The target was a bacterial antibiotic biosynthesis monooxygenase.

Target sequence: MILRSWHGVVPSRLGDAFDLYFRKVVIDEIEDLPGNLGVFFRLETQGEFTHIFLITYWDCWASIRRFAGANAHMAVTYPDDLKYELISDPIVLHQECLTIQPWYGES

Starting nanobody, numbered sequentially along the chain: EVQLVESGGGLVQPGGSLRLSCAASGFTLSDYHMAWYRQAPGKGRELVAGIIGRGRIYYADSVKGRFTISRDNAKNTLYLQMNSLRPEDTAVYYCAARPRGTSGYLYDFRYWGQGTLVTVSS

Co-folded model of the target and the binder:
């Protein structure tokens, strides 16, 4: 299993609107992709910025490449991200993981 | 309070058909990942079919082409149409639900019904 970690920020005044957009559009699309095994995400307001932390779980590299394209270590951009003034980390981290059950609860 | 109530189980002959229903209350069914599991005597619980994400449908290999999962959002009800039933389909069938857009493993279902028994025998 492969973990894909990403971080971004939006202005806090847009944080609630982005939370709805993120859950209904971004997370919902990711959960529909073949080979996706789940997500962990959290939005945290820290002063004037709302931080977005996202980890997506995948069965294999081929599934990640179908999602992210040939440049799999680059962040995926969505058309409406600009409406929320998103500042995305352009690089994502990948980690191979043999066990994630303490994260998920029961298997 | 989230509740799932299965119905439609019973005794059926091999080759027969049966439709299971899962009435959901306390949530809107389309906001959840939904699945059917089964547990045969002396065996573990296994995933049979699911509606995941926006409508991605999964079937276990053992039931592909014979079973059809569906939902009626107006009735807030999940269905499992089971055709060409075999003795090895004998099990207690469980409805399961997981909220969409939440952190965690995609197939770690949080809510379970009490089950409905399906017996396939001559």
């Amino acid at each position: 299993m492969i973990l894909r970690s990403w971080h971004g920020v939006v202005p806090s005044r847009l944080g609630d609107a982005f939370d709805l957009y993120f859950r209904k559009v971004v997370i919902d699309e990711i959960e529909d992709l073949p080979g996706n095994l789940g997500v962990f995400f959290r939005l945290e307001t820290q002063g004037e910025f709302t931080h977005i932390f996202l980890i997506t779980y995948w069965d294999c590299w081929a599934s990640i490449r179908r999602f992210a394209g040939a440049n799999a270590h680059m962040a995926v951009t969505y058309p409406d991200d600009l409406k929320y003034e998103l500042i995305s980390d352009p690089i994502v981290l990948h980690q191979e993981c043999l066990t994630i059950q303490p994260w998920y609860g029961e298997s | 309070e989230v509740q799932l109530v299965e119905s439609g189980g019973g005794l059926v002959q091999p080759g027969g058909s049966l439709r299971l229903s899962c009435a959901a209350s306390g949530f809107t069914l389309s906001d959840y990942h939904m699945a059917w599991y089964r547990q045969a005597p002396g065996k573990g619980r296994e995933l049979v079919a699911g509606i995941i994400g926006r409508g991605r449908i999964y079937y276990a290999d053992s039931v592909k082409g014979r079973f059809t999962i569906s939902r009626d959002n107006a009735k807030n009800t999940l269905y499992l149409q089971m055709n060409s039933l075999r003795p090895e389909d004998t099990a207690v069938y469980y409805c399961a639900a997981r909220p969409r857009g939440t952190s965690g493993y995609l197939y770690d279902f949080r809510y379970w019904g009490q089950g409905t028994l399906v017996t396939v025998s001559s």

Every structure and binding effect described here was computed, not measured.

The first mutant was Y105F, in the nanobody's CDR3 loop, where the tyrosine rested against the target's L37 and Y104. Versus the starting design, it was predicted to bind better, and it became the reference, the design to build on and compare against. The phenylalanine settled against the target's M1, Y57 and I100. Shedding the hydroxyl probably let the ring move into this largely nonpolar patch.

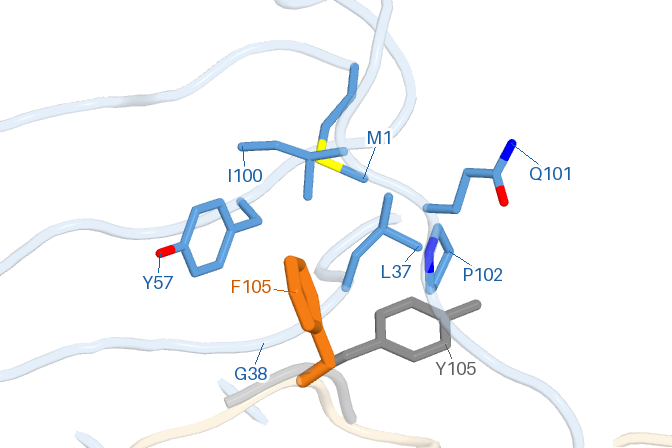
Y105F near the target's M1, L37, Y57 and I100, with the old side chain gray, the new one orange and target residues blue. In every panel, a dashed line is a polar contact in that particular model; a bond that most other predictions lack is treated as absent in the text.

L106F changed the neighboring leucine, which lay against the target's E31 and L37 and shared a backbone hydrogen bond with L37. According to the prediction, this mutant bound worse than the reference. The ring touched a wider stretch of the target, adding N36, G38 and W103, but the backbone bond disappeared. In this setting, fitting the larger side chain may have pulled the main chain out of line.

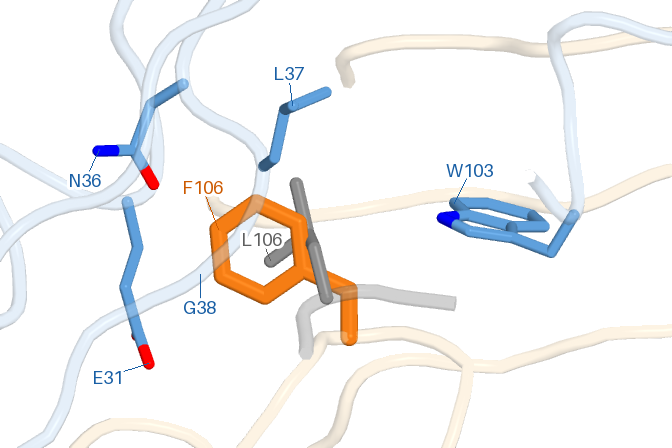
L106F beside the target's E31, N36, L37, G38 and W103.

R54P+F105Y put proline in CDR2 and restored the CDR3 tyrosine. R54 had formed a salt bridge with the target's D28 and contacted E29 and D32, while F105 sat against M1, Y57 and I100. One would have expected this mutant to bind more weakly than the reference. Proline touched only the target's D32, and the tyrosine shifted to L37 and W103. Losing the charge pair and undoing the earlier gain could both have contributed.

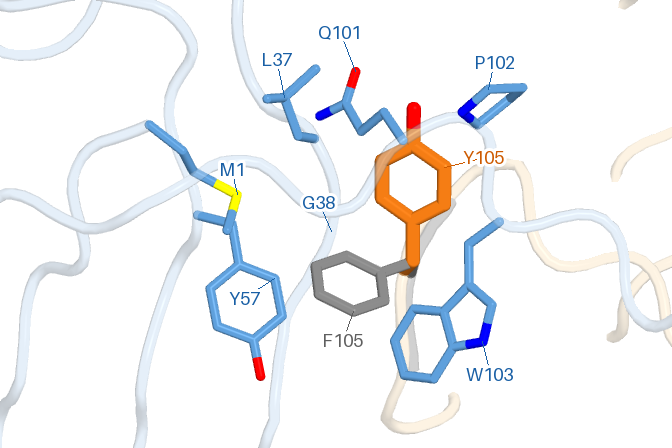
F105Y among the target's M1, L37, Y57 and W103.

G104Y gave a large side chain to a CDR3 glycine whose backbone was hydrogen-bonded to that of the target's V39. Versus the reference, its predicted binding was far worse. The tyrosine kept that bond, touched the target's E31, G38 and V39, and hydrogen-bonded to N36, but the binder's L106 lost contact with E31. The added bulk may have strained a loop that needed to lie close to the target.

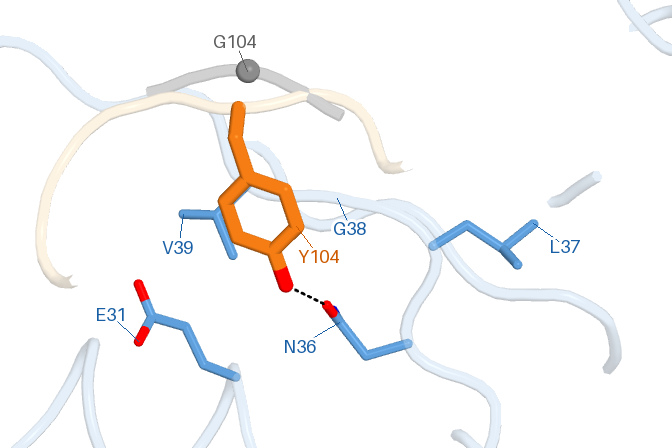
G104Y with the target's E31, N36, G38 and V39.

H33N+R100Y altered two contacts with acidic target residues: H33 in CDR1 hydrogen-bonded to E31, and R100 in CDR3 formed a salt bridge with D28. According to the prediction, the mutant bound far worse than the reference. No reliable bound arrangement emerged, so its contacts were unknown. A poorer match to the acidic helix was a plausible cause, though neither mutation was tested alone.

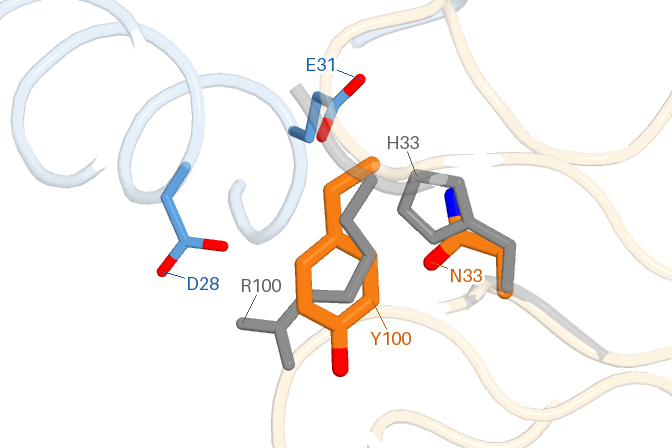
H33N+R100Y overlaid on the reference pose, near the target's D28 and E31.

R54P+Y107F replaced the arginine paired with the target's D28, along with a CDR3 tyrosine that only grazed the target's W103 and Y104. One would have expected weaker binding than with the reference. Proline again touched just D32, and F107 made no consistent contact. Both mutants containing R54P had now fallen behind, hinting that the arginine mattered, although each carried a second mutation.

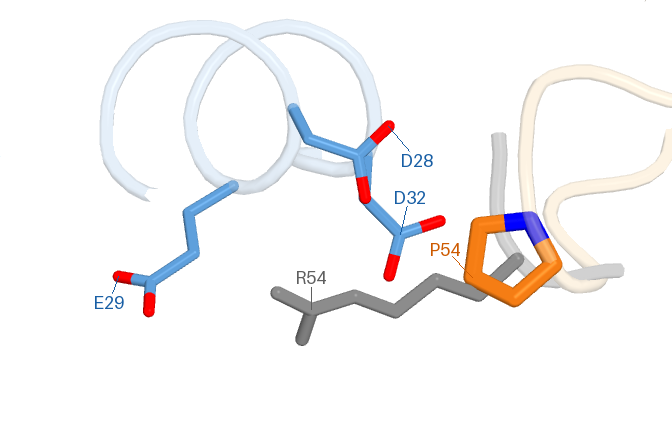
R54P opposite the target's D28, E29 and D32.

G55L+G101S replaced two glycines. G55 in CDR2 brushed the target's D32, and the backbone of G101 in CDR3 hydrogen-bonded to E31. Versus the reference, the pair was predicted to bind better, and both mutations were carried forward. Serine kept the E31 bond, nestled against the target's R23 and I27, and hydrogen-bonded to the R23 backbone. Leucine itself hardly touched the target, but the flanking R54 gained a salt bridge with D32, and R56 gained contacts with the target's L33. Either the serine's contacts or a better-seated CDR2 could have explained the gain.

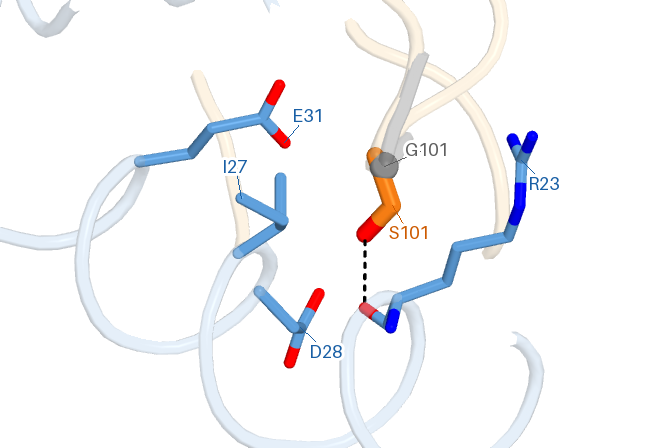
G101S alongside the target's R23, I27, D28 and E31.

H33K put lysine in place of the histidine that leaned on and hydrogen-bonded to the target's E31. According to the prediction, it bound about as well as the reference, and it was not kept. Lysine formed a salt bridge with E31, while the binder's L106 lost its packing against the target's E31 and G38. Gains and losses may have roughly canceled.

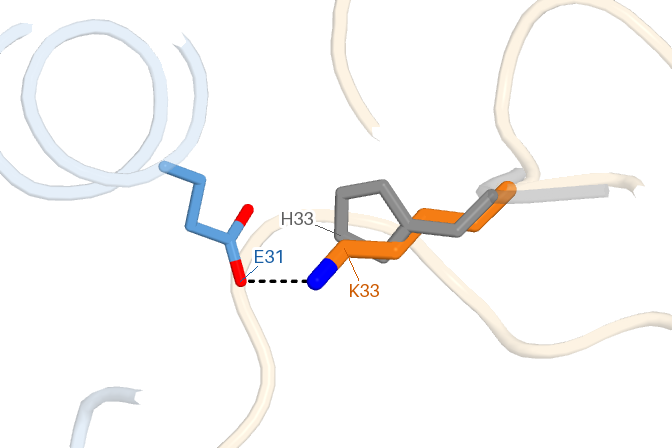
H33K facing the target's E31.

H33K+S101G combined the same swap at the target's E31 with removal of the serine side chain lying against R23 and I27. One would have expected this mutant to bind about as tightly as the reference, which stayed in place. Lysine again paired with E31, and glycine made a backbone hydrogen bond to R23. Since H33K alone had also been neutral, the serine looked dispensable here, suggesting that G55L had mattered more than its sparse contacts implied.

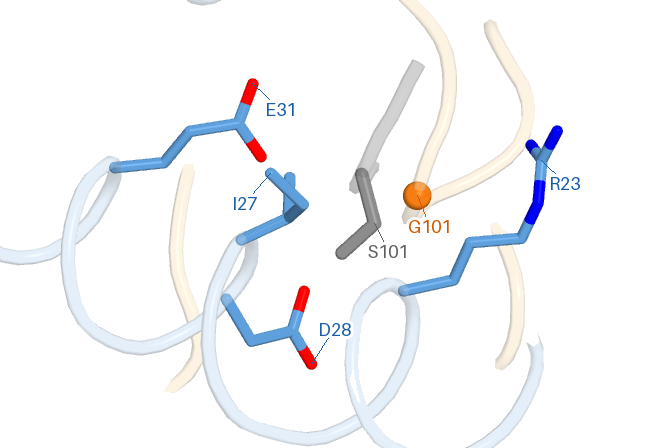
S101G near the target's R23, I27, D28 and E31.

G53K+R54N moved a positive charge one step along CDR2. G53 had only skimmed the target's D32, whereas R54 formed salt bridges with both D28 and D32. Versus the reference, the mutant was computed to bind far worse. Lysine took over both salt bridges, and asparagine found no lasting partner. With the charge pairs preserved, the contacts did not readily explain so large a drop; perhaps the loop depended on glycine's flexibility at 53.

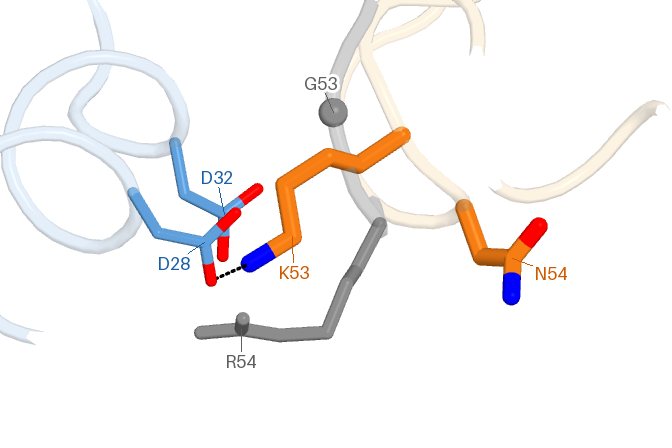
G53K+R54N beside the target's D28 and D32.

R100K+S101G changed the arginine paired with the target's D28 and the serine touching R23 and I27. According to the prediction, it bound much like the reference, and it was set aside. Lysine made only glancing contact with the target's D28 and E31, while glycine retained the backbone bond to E31. Apparently neither the salt bridge nor the serine was essential, at least while position 100 stayed positively charged.

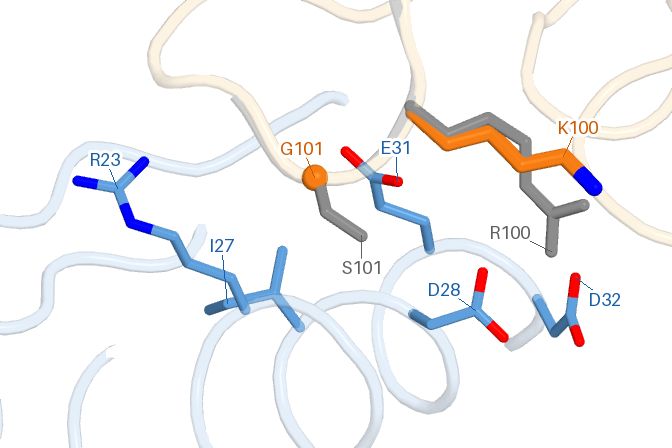
R100K+S101G with the target's R23, I27, D28 and E31.

F105G+L106G removed two adjacent CDR3 side chains. In the reference, F105 lay against the target's M1, Y57 and W103, and L106 against E31, L37 and G38. One would have expected far weaker binding from this mutant, which could not be placed on the target with any certainty. Two glycines probably took away much of the hydrophobic packing and left the loop floppier.

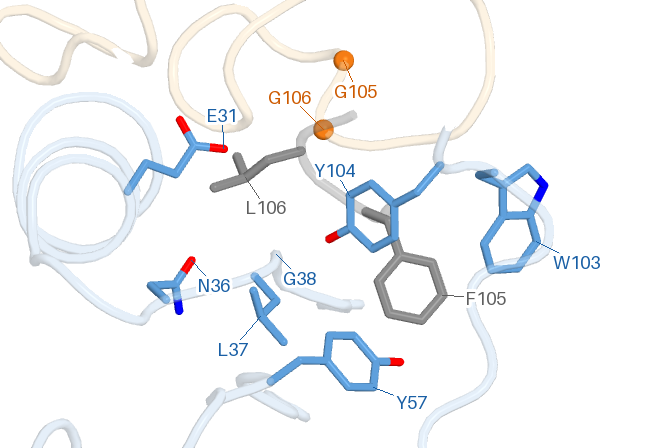
F105G+L106G overlaid on the reference pose, with the target's E31, L37, Y57 and W103.

H33K+L106F brought together two previously tested mutations. H33 hydrogen-bonded to the target's E31, while L106 touched E31, L37 and G38 and held the backbone bond to L37. Versus the reference, the combination was predicted to bind better, and it became the new reference. Lysine both packed against E31 and formed a salt bridge with it. Phenylalanine rested on L37 and this time preserved the backbone bond, which may have been why the ring was now an asset. H33K alone had been neutral, so L106F appeared to contribute, but whether it needed K33 or the intervening G55L+G101S remained unclear.

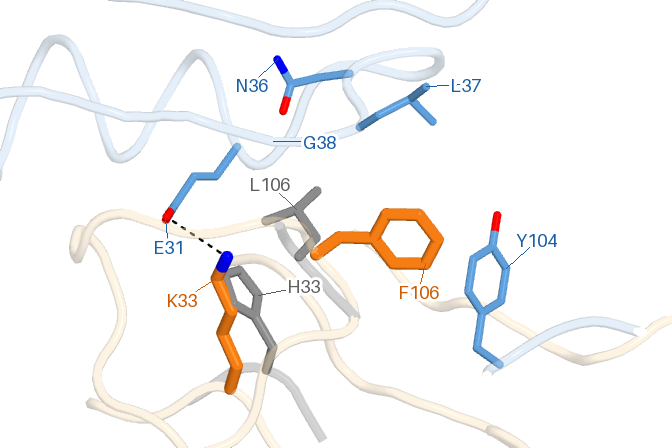
H33K+L106F near the target's E31, N36, L37 and G38.

R54S+L55G shortened two CDR2 residues. Both hydrogen-bonded through their backbones to the target's D32, and R54 also paired with D28. According to the prediction, this mutant bound worse than the reference. The backbone bonds survived and serine added its own hydrogen bond to D32, but the salt bridge was gone. A short neutral side chain was probably a poor substitute for arginine on this acidic surface, though losing the leucine may also have mattered.

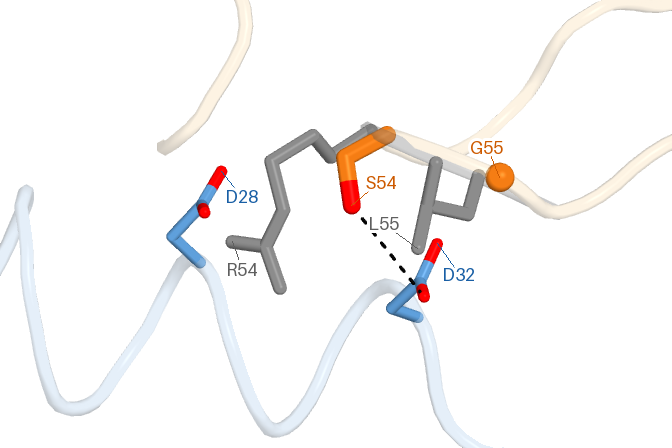
R54S+L55G opposite the target's D28 and D32.

I52N made a polar residue of a CDR2 isoleucine that scarcely reached the target's E31. One would have expected it to bind far more weakly than the reference. Asparagine made the same marginal contact, so the interface offered no explanation. The isoleucine may instead have supported the nanobody's own loops through hydrophobic packing.

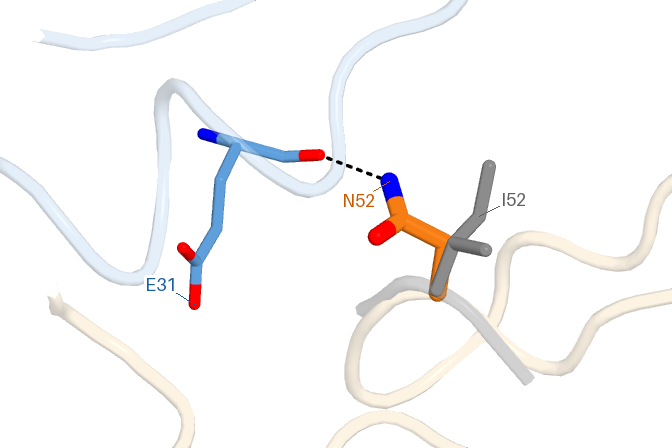
I52N next to the target's E31.

S101V+S103R replaced two CDR3 serines. S101 contacted the target's R23, I27 and E31, while S103 sat against F40 and hydrogen-bonded to the backbone of F41. Versus the reference, predicted binding was far worse, and no trustworthy complex emerged. Both mutations removed a hydroxyl and added bulk, which could have crowded the loop away from the target. Their separate effects were unknown.

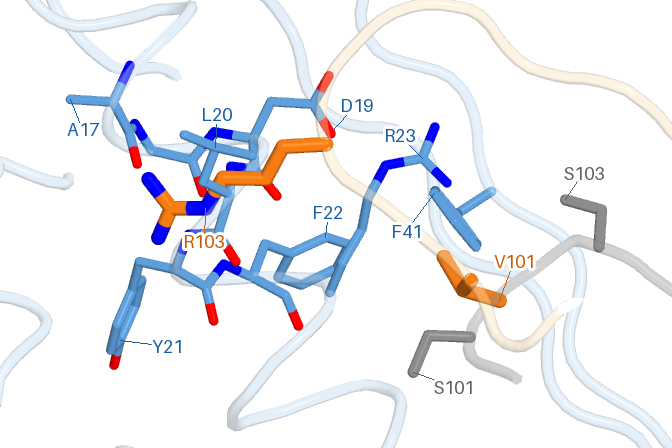
S101V+S103R overlaid on the reference pose, near the target's F22, R23 and F41.

G104M returned to the binder's glycine that paired, backbone to backbone, with the target's V39. According to the prediction, the mutant bound far worse than the reference. Its position on the target was too uncertain to assign contacts. With flexible methionine and aromatic tyrosine both faring badly, the site seemed to require glycine's small size or its unusual backbone freedom.

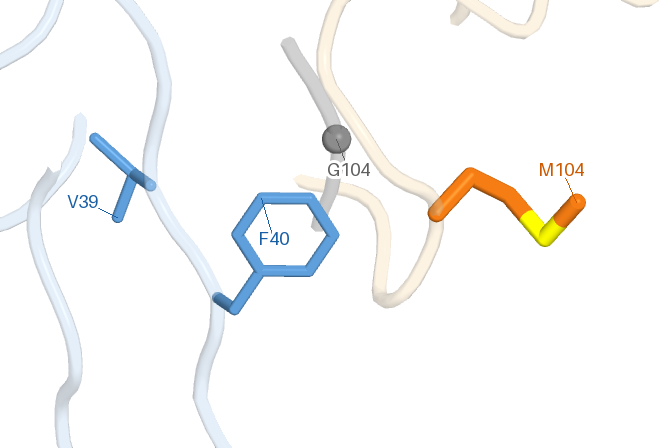
G104M overlaid on the reference pose, beside the target's V39 and F40.

R100K+F106G changed the arginine bridging to the target's D28 and the phenylalanine resting on L37. One would have expected this mutant to bind much more weakly than the reference. It yielded no dependable bound structure. Because R100K had been tolerated in an earlier combination, the likelier cause was the loss of the hydrophobic side chain at 106.

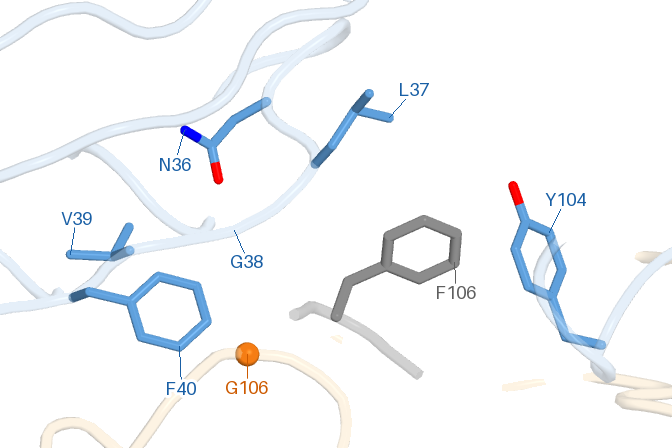
F106G overlaid on the reference pose, with the target's N36, L37, G38 and V39.

F105L+F106L exchanged both rings for leucine. F105 had lain against the target's F40 and Y57, and F106 against L37. Versus the reference, the mutant was predicted to bind worse. L105 reached Y57 but not F40, L106 kept its packing and backbone bond with L37, and the binder's K33 no longer packed against the target's E31. The smaller side chains probably covered this surface less fully.

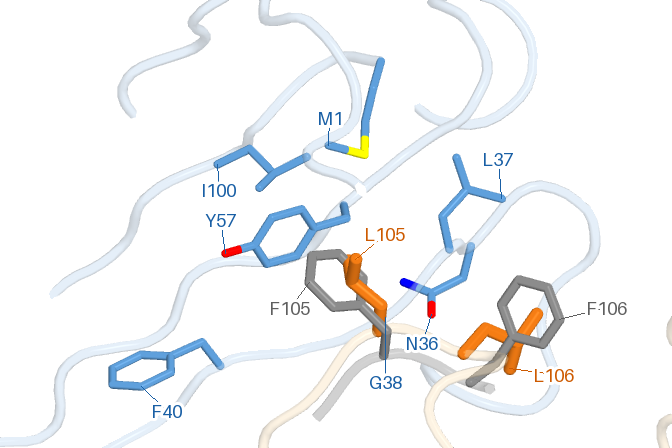
F105L+F106L among the target's M1, L37, F40 and Y57.

The best design overall was therefore H33K+G55L+G101S+Y105F+L106F. It was predicted to bind far better than the starting nanobody, and its interface was modeled with confidence.

Final sequence: EVQLVESGGGLVQPGGSLRLSCAASGFTLSDYKMAWYRQAPGKGRELVAGIIGRLRIYYADSVKGRFTISRDNAKNTLYLQMNSLRPEDTAVYYCAARPRSTSGFFYDFRYWGQGTLVTVSS

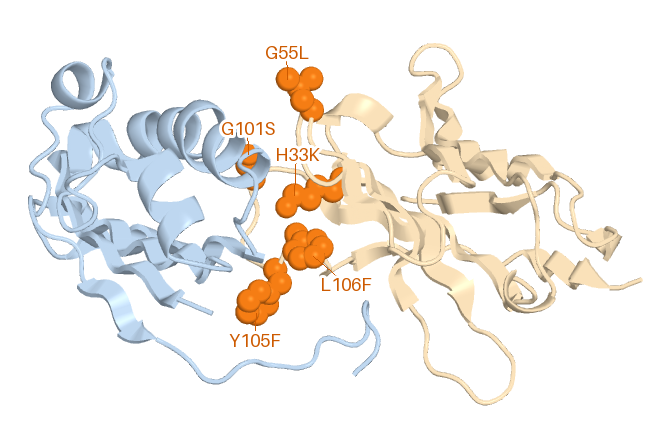
The whole final complex, with the target pale blue, the binder pale orange and side chains that differ from the start as orange spheres.

Taken together, the predictions favored positive charge facing the target's acidic helix at D28, E31 and D32. The binder supplied it through K33, R54 and R100, with R56 adding hydrogen bonds to the nearby target backbone. Histidine also served at 33 and lysine was tolerated at 100, but every mutant that replaced R54 lost ground, always alongside another mutation. L55 and S101 helped as a pair, although glycine could stand in at 101.

Along the target's strand from L37 to F41, the predictions favored a close-fitting CDR3: a small serine at 103, glycine at 104, and large hydrophobic residues at 105 and 106. Phenylalanine did best at 105, near the target's Y57, and helped at 106 in the design that kept the backbone bond to L37. The changes to avoid were adding bulk at 104 or at 101 and 103 together, stripping the hydrophobic side chains from 105 and 106, shifting the charge from 54 to 53, and replacing the hydrophobic I52 with asparagine.